Mutations in a minibinder against a Carboxydothermus enzyme

A loop tryptophan is the most distinctive residue at the site examined here on a putative gamma-glutamylcyclotransferase from Carboxydothermus. Tyrosines, a leucine and an acidic helical stretch complete much of the surface. All structures and binding outcomes below come from computation, not experiment.

Target sequence: MKVFVYGTLMQNQKANFLLSRQKFLGPGEIYGFSLFKVSNWYPGVVRREGDRVKGEIYELVYEPEKTLARLDDYEGEGSLYQRILTKAIDLMDEEHEVFVYVYNGTVDEEKYIPYDQQPWQG

Starting binder, 64 residues: QSSSRSRKNGKPLSFMDFAAIVLRKAGPEAVLEALRNPEVAMELFEDILRLYRDYLERERRLQQ

Backbone model:
């Protein structure tokens, strides 16, 4: 069970403590998504063919089902975000099947975060 | 604590339930900043309103 995180759950970000007992697998990217500043306090990804998002891959090794439920609660899964299954590529070009939280709201194209400004800075 | 994240008793979340989710995601520092600065408070409130309207519209479409 693996998750790909791109915002407040990343290392040195305000919610990373939710992953504190989990295995950090390293940086990676997802494809077919774009990154947006959906709020002054957190980013979101939406499906967008031909684009990509930088982030981090974690393996849920400690209480994985309970950990995933806590992540769902934090992300407002079902309202603010939707958890989906996708593939992430790490820096060694290895493929990982990962959960990712996709933003459910509308985006402002002026708030797009281009690849050269990624990962999200906080 | 473990309230429904998408619906409650088969109905869309109330504004208060939805706002709580957004505030938890924004974090305590955002709330403290809003308490000190009316401009930040307005931005946070406008974000919650926009997100709630989007949520209600999506829920309406899923019912049809």

The binder has an N-terminal loop and three helices, which flank the tryptophan, target W41. All mutations are in the binder. Each candidate is made from, and compared with, the running best, initially the starting design.

(1) K25V/R50Y/R58Y gives a large predicted loss. In helix 1, binder K25 lies against target Y42, Y74, L80 and Y81, hydrogen-bonds to T8 and forms a salt bridge with E75. Valine offers neither its reach nor its charge. The helix 3 arginines, which bond to the target backbone, are also replaced. The candidate cannot be placed reliably, so its contacts are unknown.

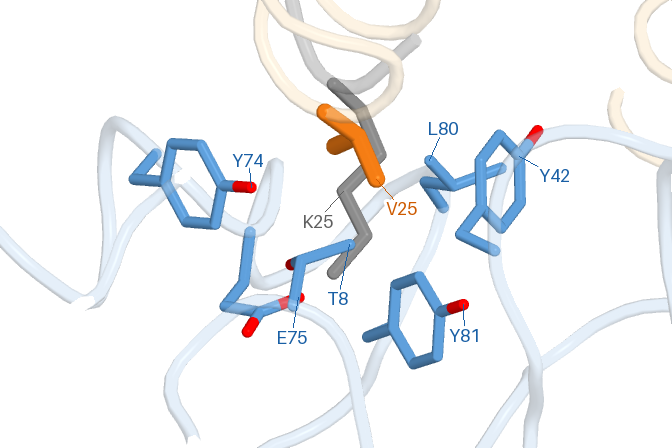
K25V with target T8, Y42, Y74, E75, L80 and Y81; the old side chain is gray, the new one orange and the target's residues blue. The close-ups each come from a single predicted structure, whose polar contacts are dashed; a bond that most other predictions lack is treated as absent in the text.

(2) R24L/K25L/R58L also produces a large predicted loss, with no dependable pose. Binder R24 only grazes target D73 and Y74, but K25 and R58 make polar contacts that leucine cannot reproduce. Removing positive charge near an acidic surface plausibly contributes.

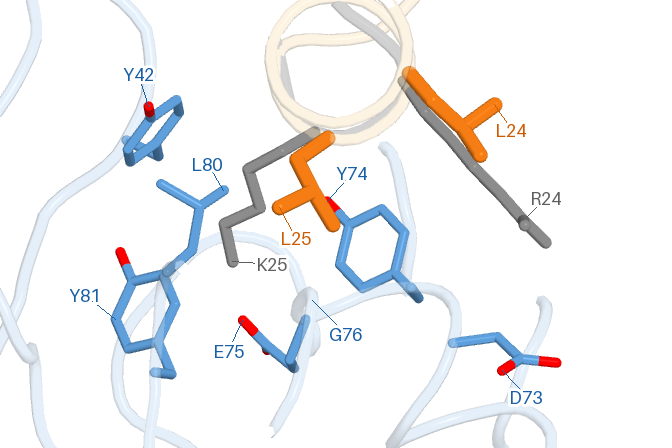
K25L and R24L, laid onto the earlier design's pose, with target Y42, D73, Y74, E75, L80 and Y81.

(3) S6T/A26F/E59Q results in a predicted loss. In helix 1, binder F26 keeps alanine's backbone bond to target K14 and its contact with W41, and also reaches Y42. Binder T6 adds a bond to the target G78 backbone, while position 59 stays marginal. However, binder I21 leaves target L80 and K25 loses target T8, suggesting that the bulky ring displaces helix 1.

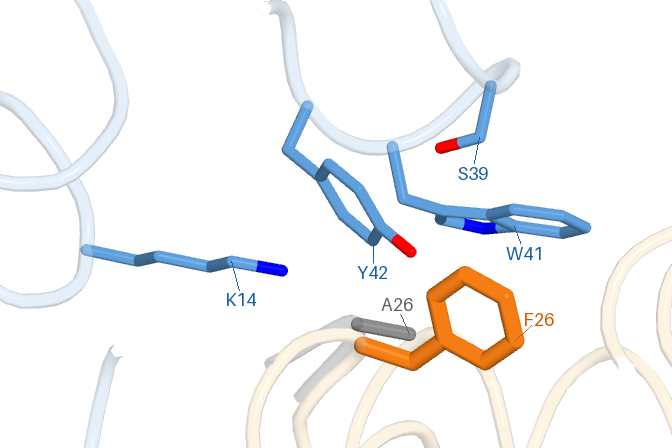
A26F with target K14, S39, W41 and Y42.

(4) For F18L/A30K/E59L, the result is a predicted loss. The smaller leucine in helix 1 scarcely reaches target S79, where phenylalanine rested. Binder K30 still meets target W41, and L59 makes no lasting contact. Binder V22 loses target L80 and the K25 bond to target T8 disappears, so helix 1 may be seated less well.

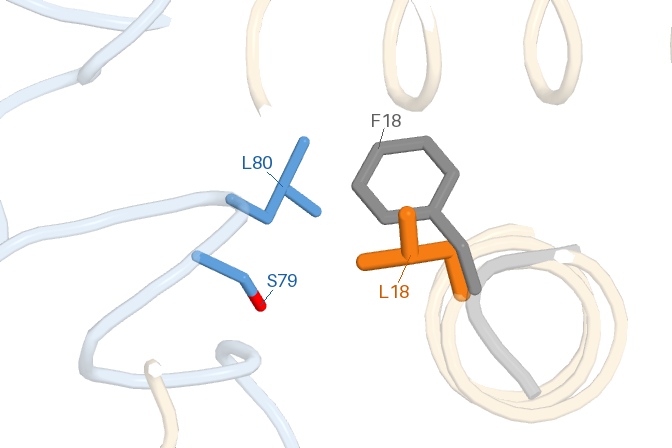
F18L with target S79 and L80.

(5) A30L/V40A/L44F leads to a predicted loss. The enlarged side chains at 30 (helix 2) and 44 (helix 3) both still touch target W41, but binder A26 no longer does, and A40 gives up valine's faint contact. Crowding around the tryptophan is a possible cause.

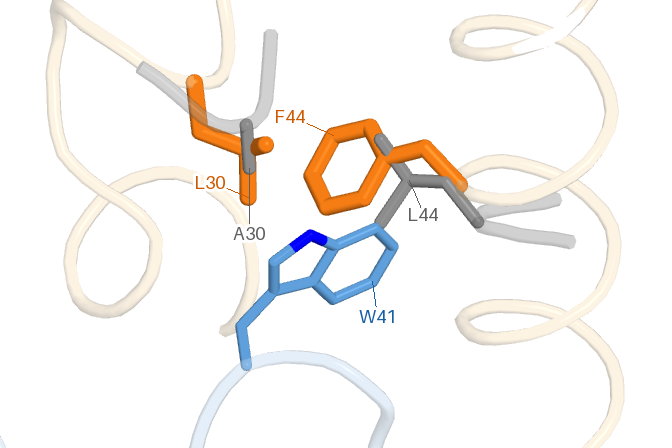
A30L and L44F with target W41.

(6) R5Y/G27D/D54Q brings a predicted loss. In the N-terminal loop, binder R5 forms salt bridges with target D72 and D73 and bonds to the E77 backbone; uncharged tyrosine merely rests against the aspartates. Binder D27 remains peripheral, and Q54 keeps bonds to target T106 while adding one to Y103. The missing charge at position 5 may matter, although it is not tested alone.

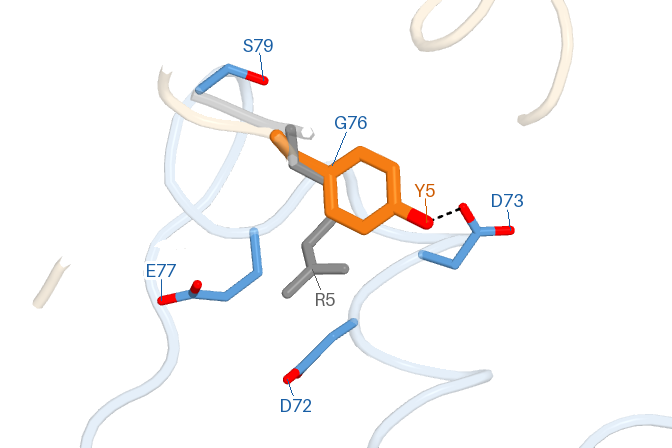
R5Y with target D72, D73, G76, E77 and S79.

(7) S2T/I21V/R58Q leaves predicted binding essentially unchanged. Position 2 stays off the interface, and binder V21 meets target L80 as isoleucine does. Binder Q58 remains against target N104 without arginine's bonds to the S79 and N104 backbone, which therefore appear dispensable here. The starting design is retained.

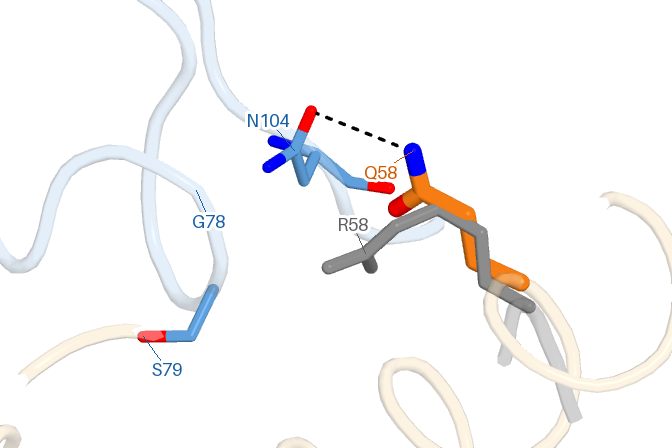
R58Q with target G78, S79 and N104.

(8) A26K/D54S/R58S causes a large predicted loss, and no trustworthy pose emerges. Lysine puts a long cation where alanine fits against target W41 and bonds through its backbone to K14. The serines are probably too short to replace the helix 3 contacts with target T106 and N104.

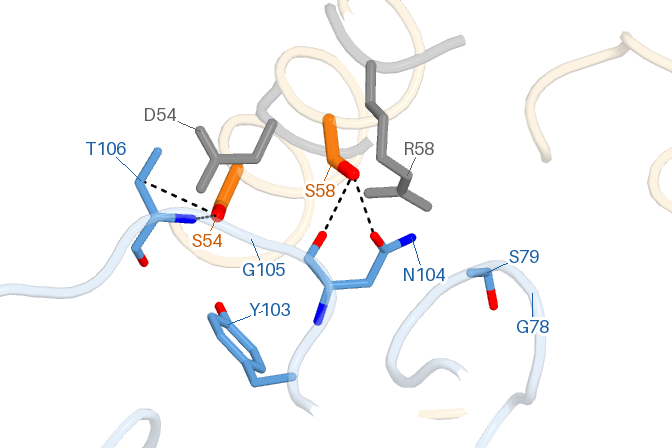
D54S and R58S with target G78, S79, Y103, N104, G105 and T106.

(9) A predicted loss follows R5Y/Y55Q/R58L. Binder Y5 abandons the acidic stretch and only brushes target G78. In helix 3, Q55 loses tyrosine's contact with target S79, and L58 no longer holds S79 or N104. Small additions at target D73 and W41 apparently do not compensate.

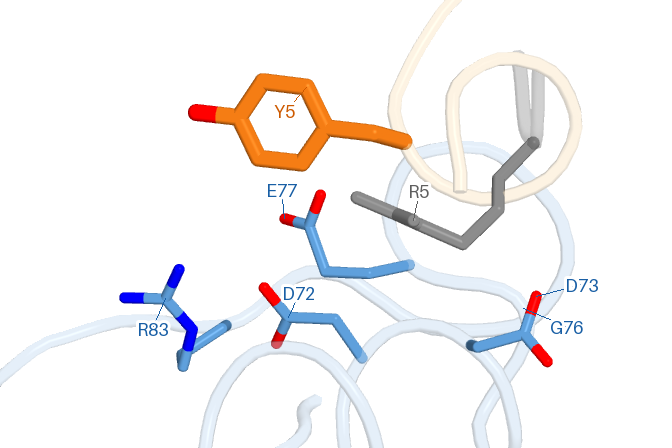
R5Y with target D72, D73, G76, E77 and R83.

(10) E33N/V40R/D47E is about neutral for predicted binding and is not kept. Positions 33 and 40 surrender faint contacts with target W41. In helix 3, the longer E47 reaches target S39 and W41 and bonds to the N40 backbone, all barely within aspartate's reach. The loss of binder R58's bond to target N104 may offset this.

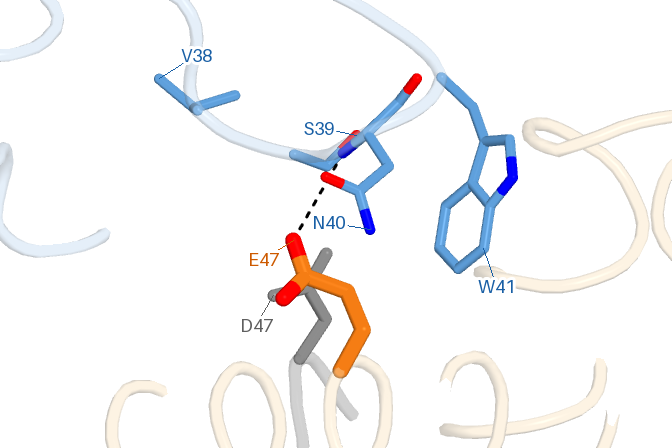
D47E with target V38, S39, N40 and W41.

(11) S4A/M16P/Y55T yields a large predicted gain and becomes the running best. Positions 4 and 16 have no steady target contact before or after, and threonine barely reaches target S79. Binder I21 gains target G76 and R24 forms a salt bridge with target D73, while R5 loses its bridge to target D72. These contacts do not explain the size of the gain. Proline may stabilize the start of helix 1, but that is conjecture.

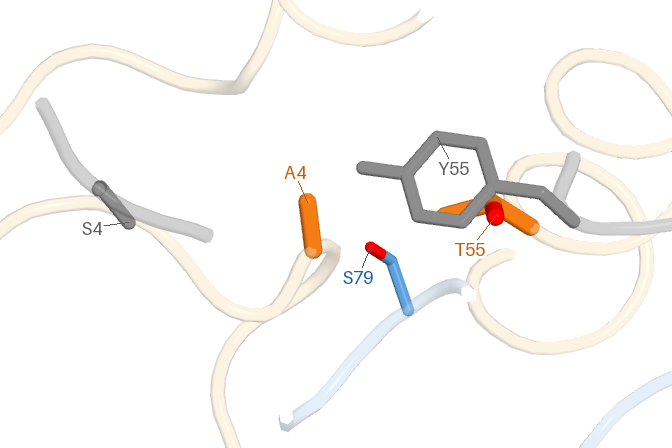
Y55T and S4A with target S79.

(12) S14T/L35K/L51N gives a predicted loss. Positions 14 and 35 lie off the interface. In helix 3, binder L51 rests on target S79 and L80; asparagine keeps L80, leaves S79 and hydrogen-bonds to Y103. This exchange does not clearly explain the result, and lysine at 35 could instead disturb the binder's own packing.

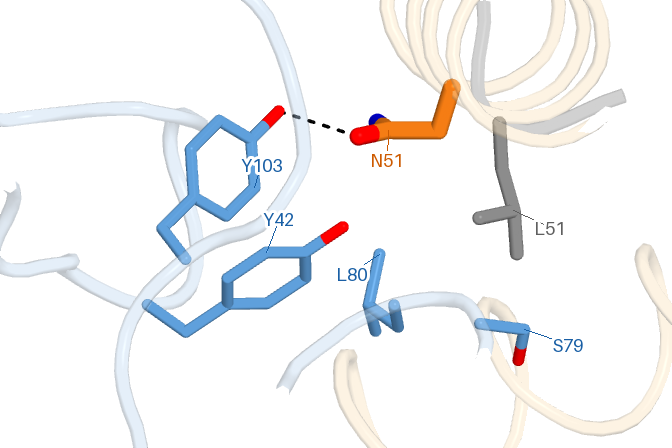
L51N with target Y42, S79, L80 and Y103.

(13) S6G/L35K/L51N likewise ends in a predicted loss. Binder N51 again touches target L80 and bonds to Y103, while positions 6 and 35 make no steady contact. Binder V40 and E43 come away from target W41. Because this candidate and the last share both L35K and L51N, their effects cannot be separated.

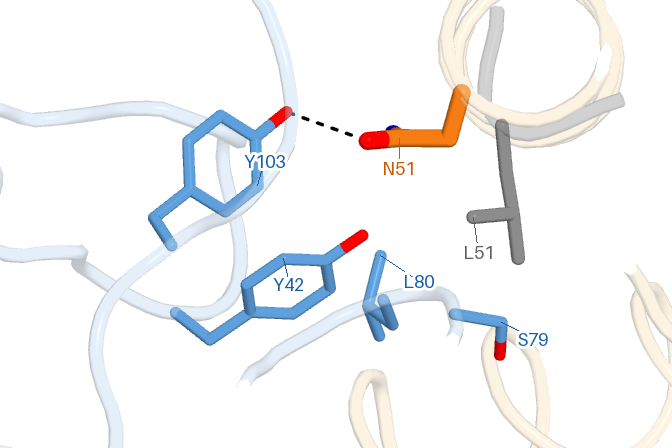
L51N with target Y42, S79, L80 and Y103.

(14) With K25H/A26D/L51F comes a large predicted loss, and the binder has no reliable placement. Histidine is shorter than lysine and mostly neutral, making it a doubtful partner for target E75. Aspartate brings charge against target W41, and phenylalanine adds bulk near L80. Any of these could be responsible.

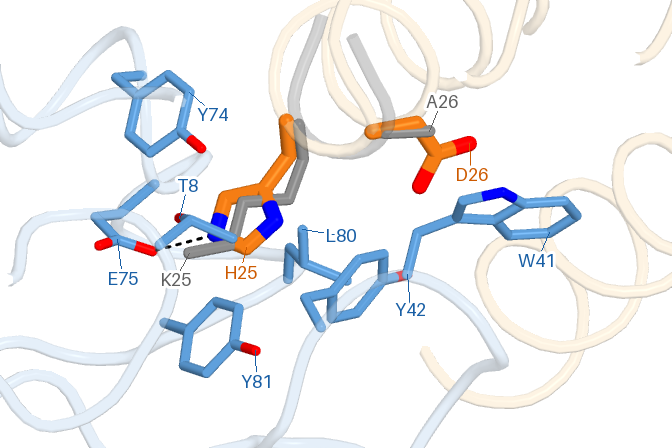
K25H and A26D with target T8, W41, Y42, Y74, E75, L80 and Y81.

(15) R5H/I21T/D54I incurs a large predicted loss. The smaller, polar T21 only skims target G76 and L80, which isoleucine covers, and binder K25 loses its bond to target T8. R5 and D54 are only marginally engaged in the running best; H5 makes no steady contact, and I54 rests on target N104 and G105. Weaker helix 1 packing is a plausible explanation.

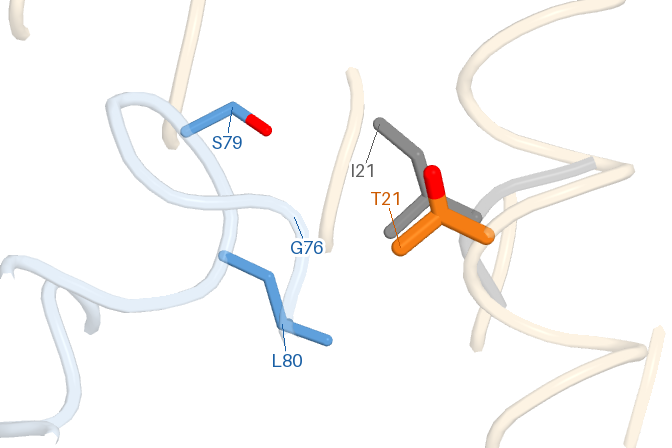
I21T with target G76, S79 and L80.

(16) E39K/L51N/T55Y produces a predicted gain and is carried forward as the running best. Binder N51 stays against target L80 and bonds to both Y42 and Y103, whose hydroxyls suit an amide. The restored Y55 rests on target S79, binder R5 regains its salt bridge with target D72, and K39 makes no direct contact. Since L51N also appears in losing candidates, any benefit may depend on Y55, K39 or the retention of L35.

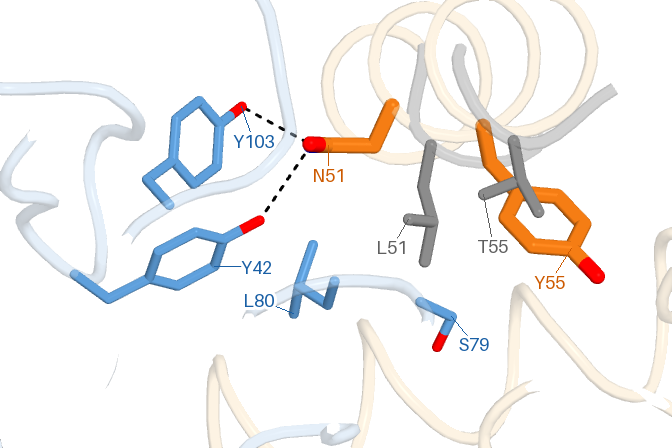
L51N and T55Y with target Y42, S79, L80 and Y103.

(17) F18N/K25L/D47L results in a predicted loss. Binder L25 still lies among target Y42, Y74, L80 and Y81 but cannot bond to T8 or pair with E75. Binder L47 similarly trades hydrogen bonds to target S39 and Y42 for nonpolar contact, while N18 replaces packing on target S79 with a hydrogen bond. Filling the spaces at 25 and 47 without polar groups seems insufficient.

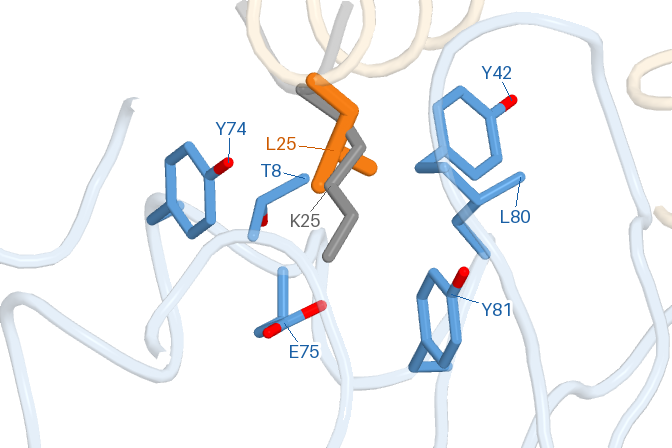
K25L with target T8, Y42, Y74, E75, L80 and Y81.

(18) Q1K/L44V/D47G shows a predicted loss. Position 1 stays clear of the target, and binder V44 still touches target W41. Glycine removes binder D47's bonds to target S39 and Y42 and may loosen helix 3, consistent with binder R50 losing its bond to the target V38 backbone.

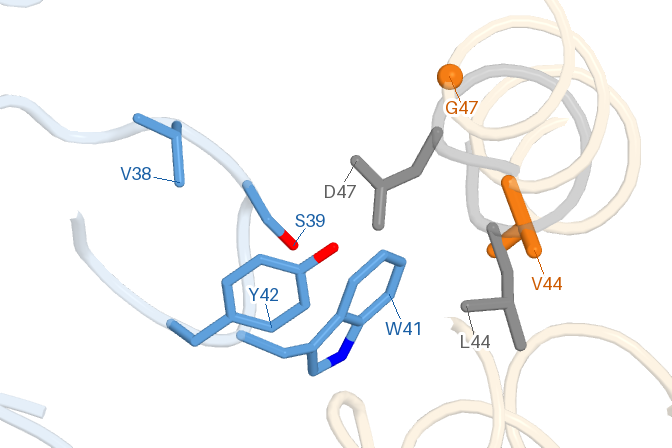
D47G and L44V with target V38, S39, W41 and Y42.

(19) The outcome of I21V/D54E/Y55L is a predicted loss. Binder V21 keeps target L80, L55 keeps target S79, and E54 keeps the bonds to target T106 but leaves G105. These local changes explain little; the withdrawal of binder R5 from target D72 and D73 may matter more.

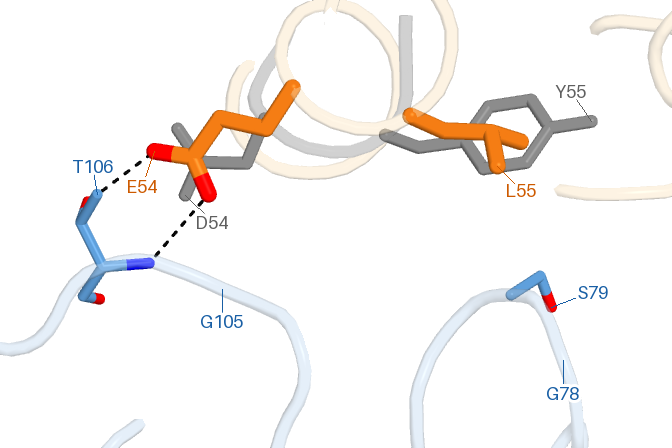
D54E and Y55L with target G78, S79, G105 and T106.

Candidate 16 is the overall best, with a confidently modelled interface and a large predicted gain over the start. It carries S4A/M16P/E39K/L51N, position 55 having returned to tyrosine.

Final binder: QSSARSRKNGKPLSFPDFAAIVLRKAGPEAVLEALRNPKVAMELFEDILRNYRDYLERERRLQQ

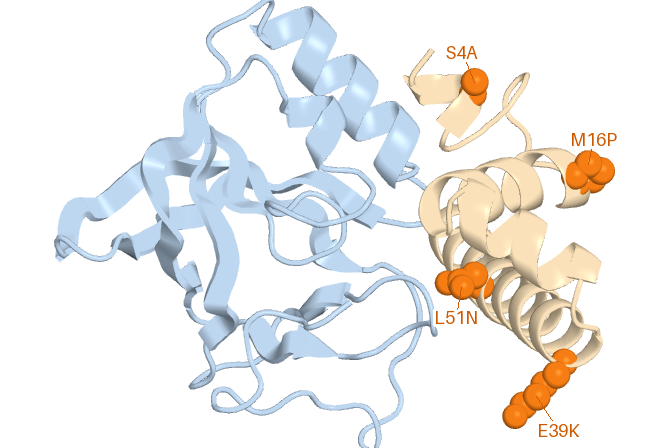
The final complex, with the target pale blue, the binder pale orange and side chains that differ from the start as orange spheres.

Because mutations always come in groups, the preferences at individual positions are inferences. The predictions favor lysine at binder position 25, with its chain among target Y42, Y74, L80 and Y81 and its charged tip at T8 and E75. Around it, they favor hydrophobic F18, I21 and V22 against target S79 and L80, and arginine at position 5 facing target D72 and D73. Target W41 appears best served by small A26 and A30 together with L44.

Along helix 3, the predictions favor an acid at binder position 47 near target S39 and Y42, aspartate at 54 for target T106, and arginine or glutamine at 58 beside target N104. Binder N51, bridging target Y42 and Y103, is favored in combination with Y55 and K39. Binder A4 and P16 are worth retaining despite their lack of contacts. The changes to avoid are removing the charge at 5 or 25, adding bulk or charge at 26 and 30, and replacing the polar side chains at 47, 54 and 58 with nonpolar or very short ones.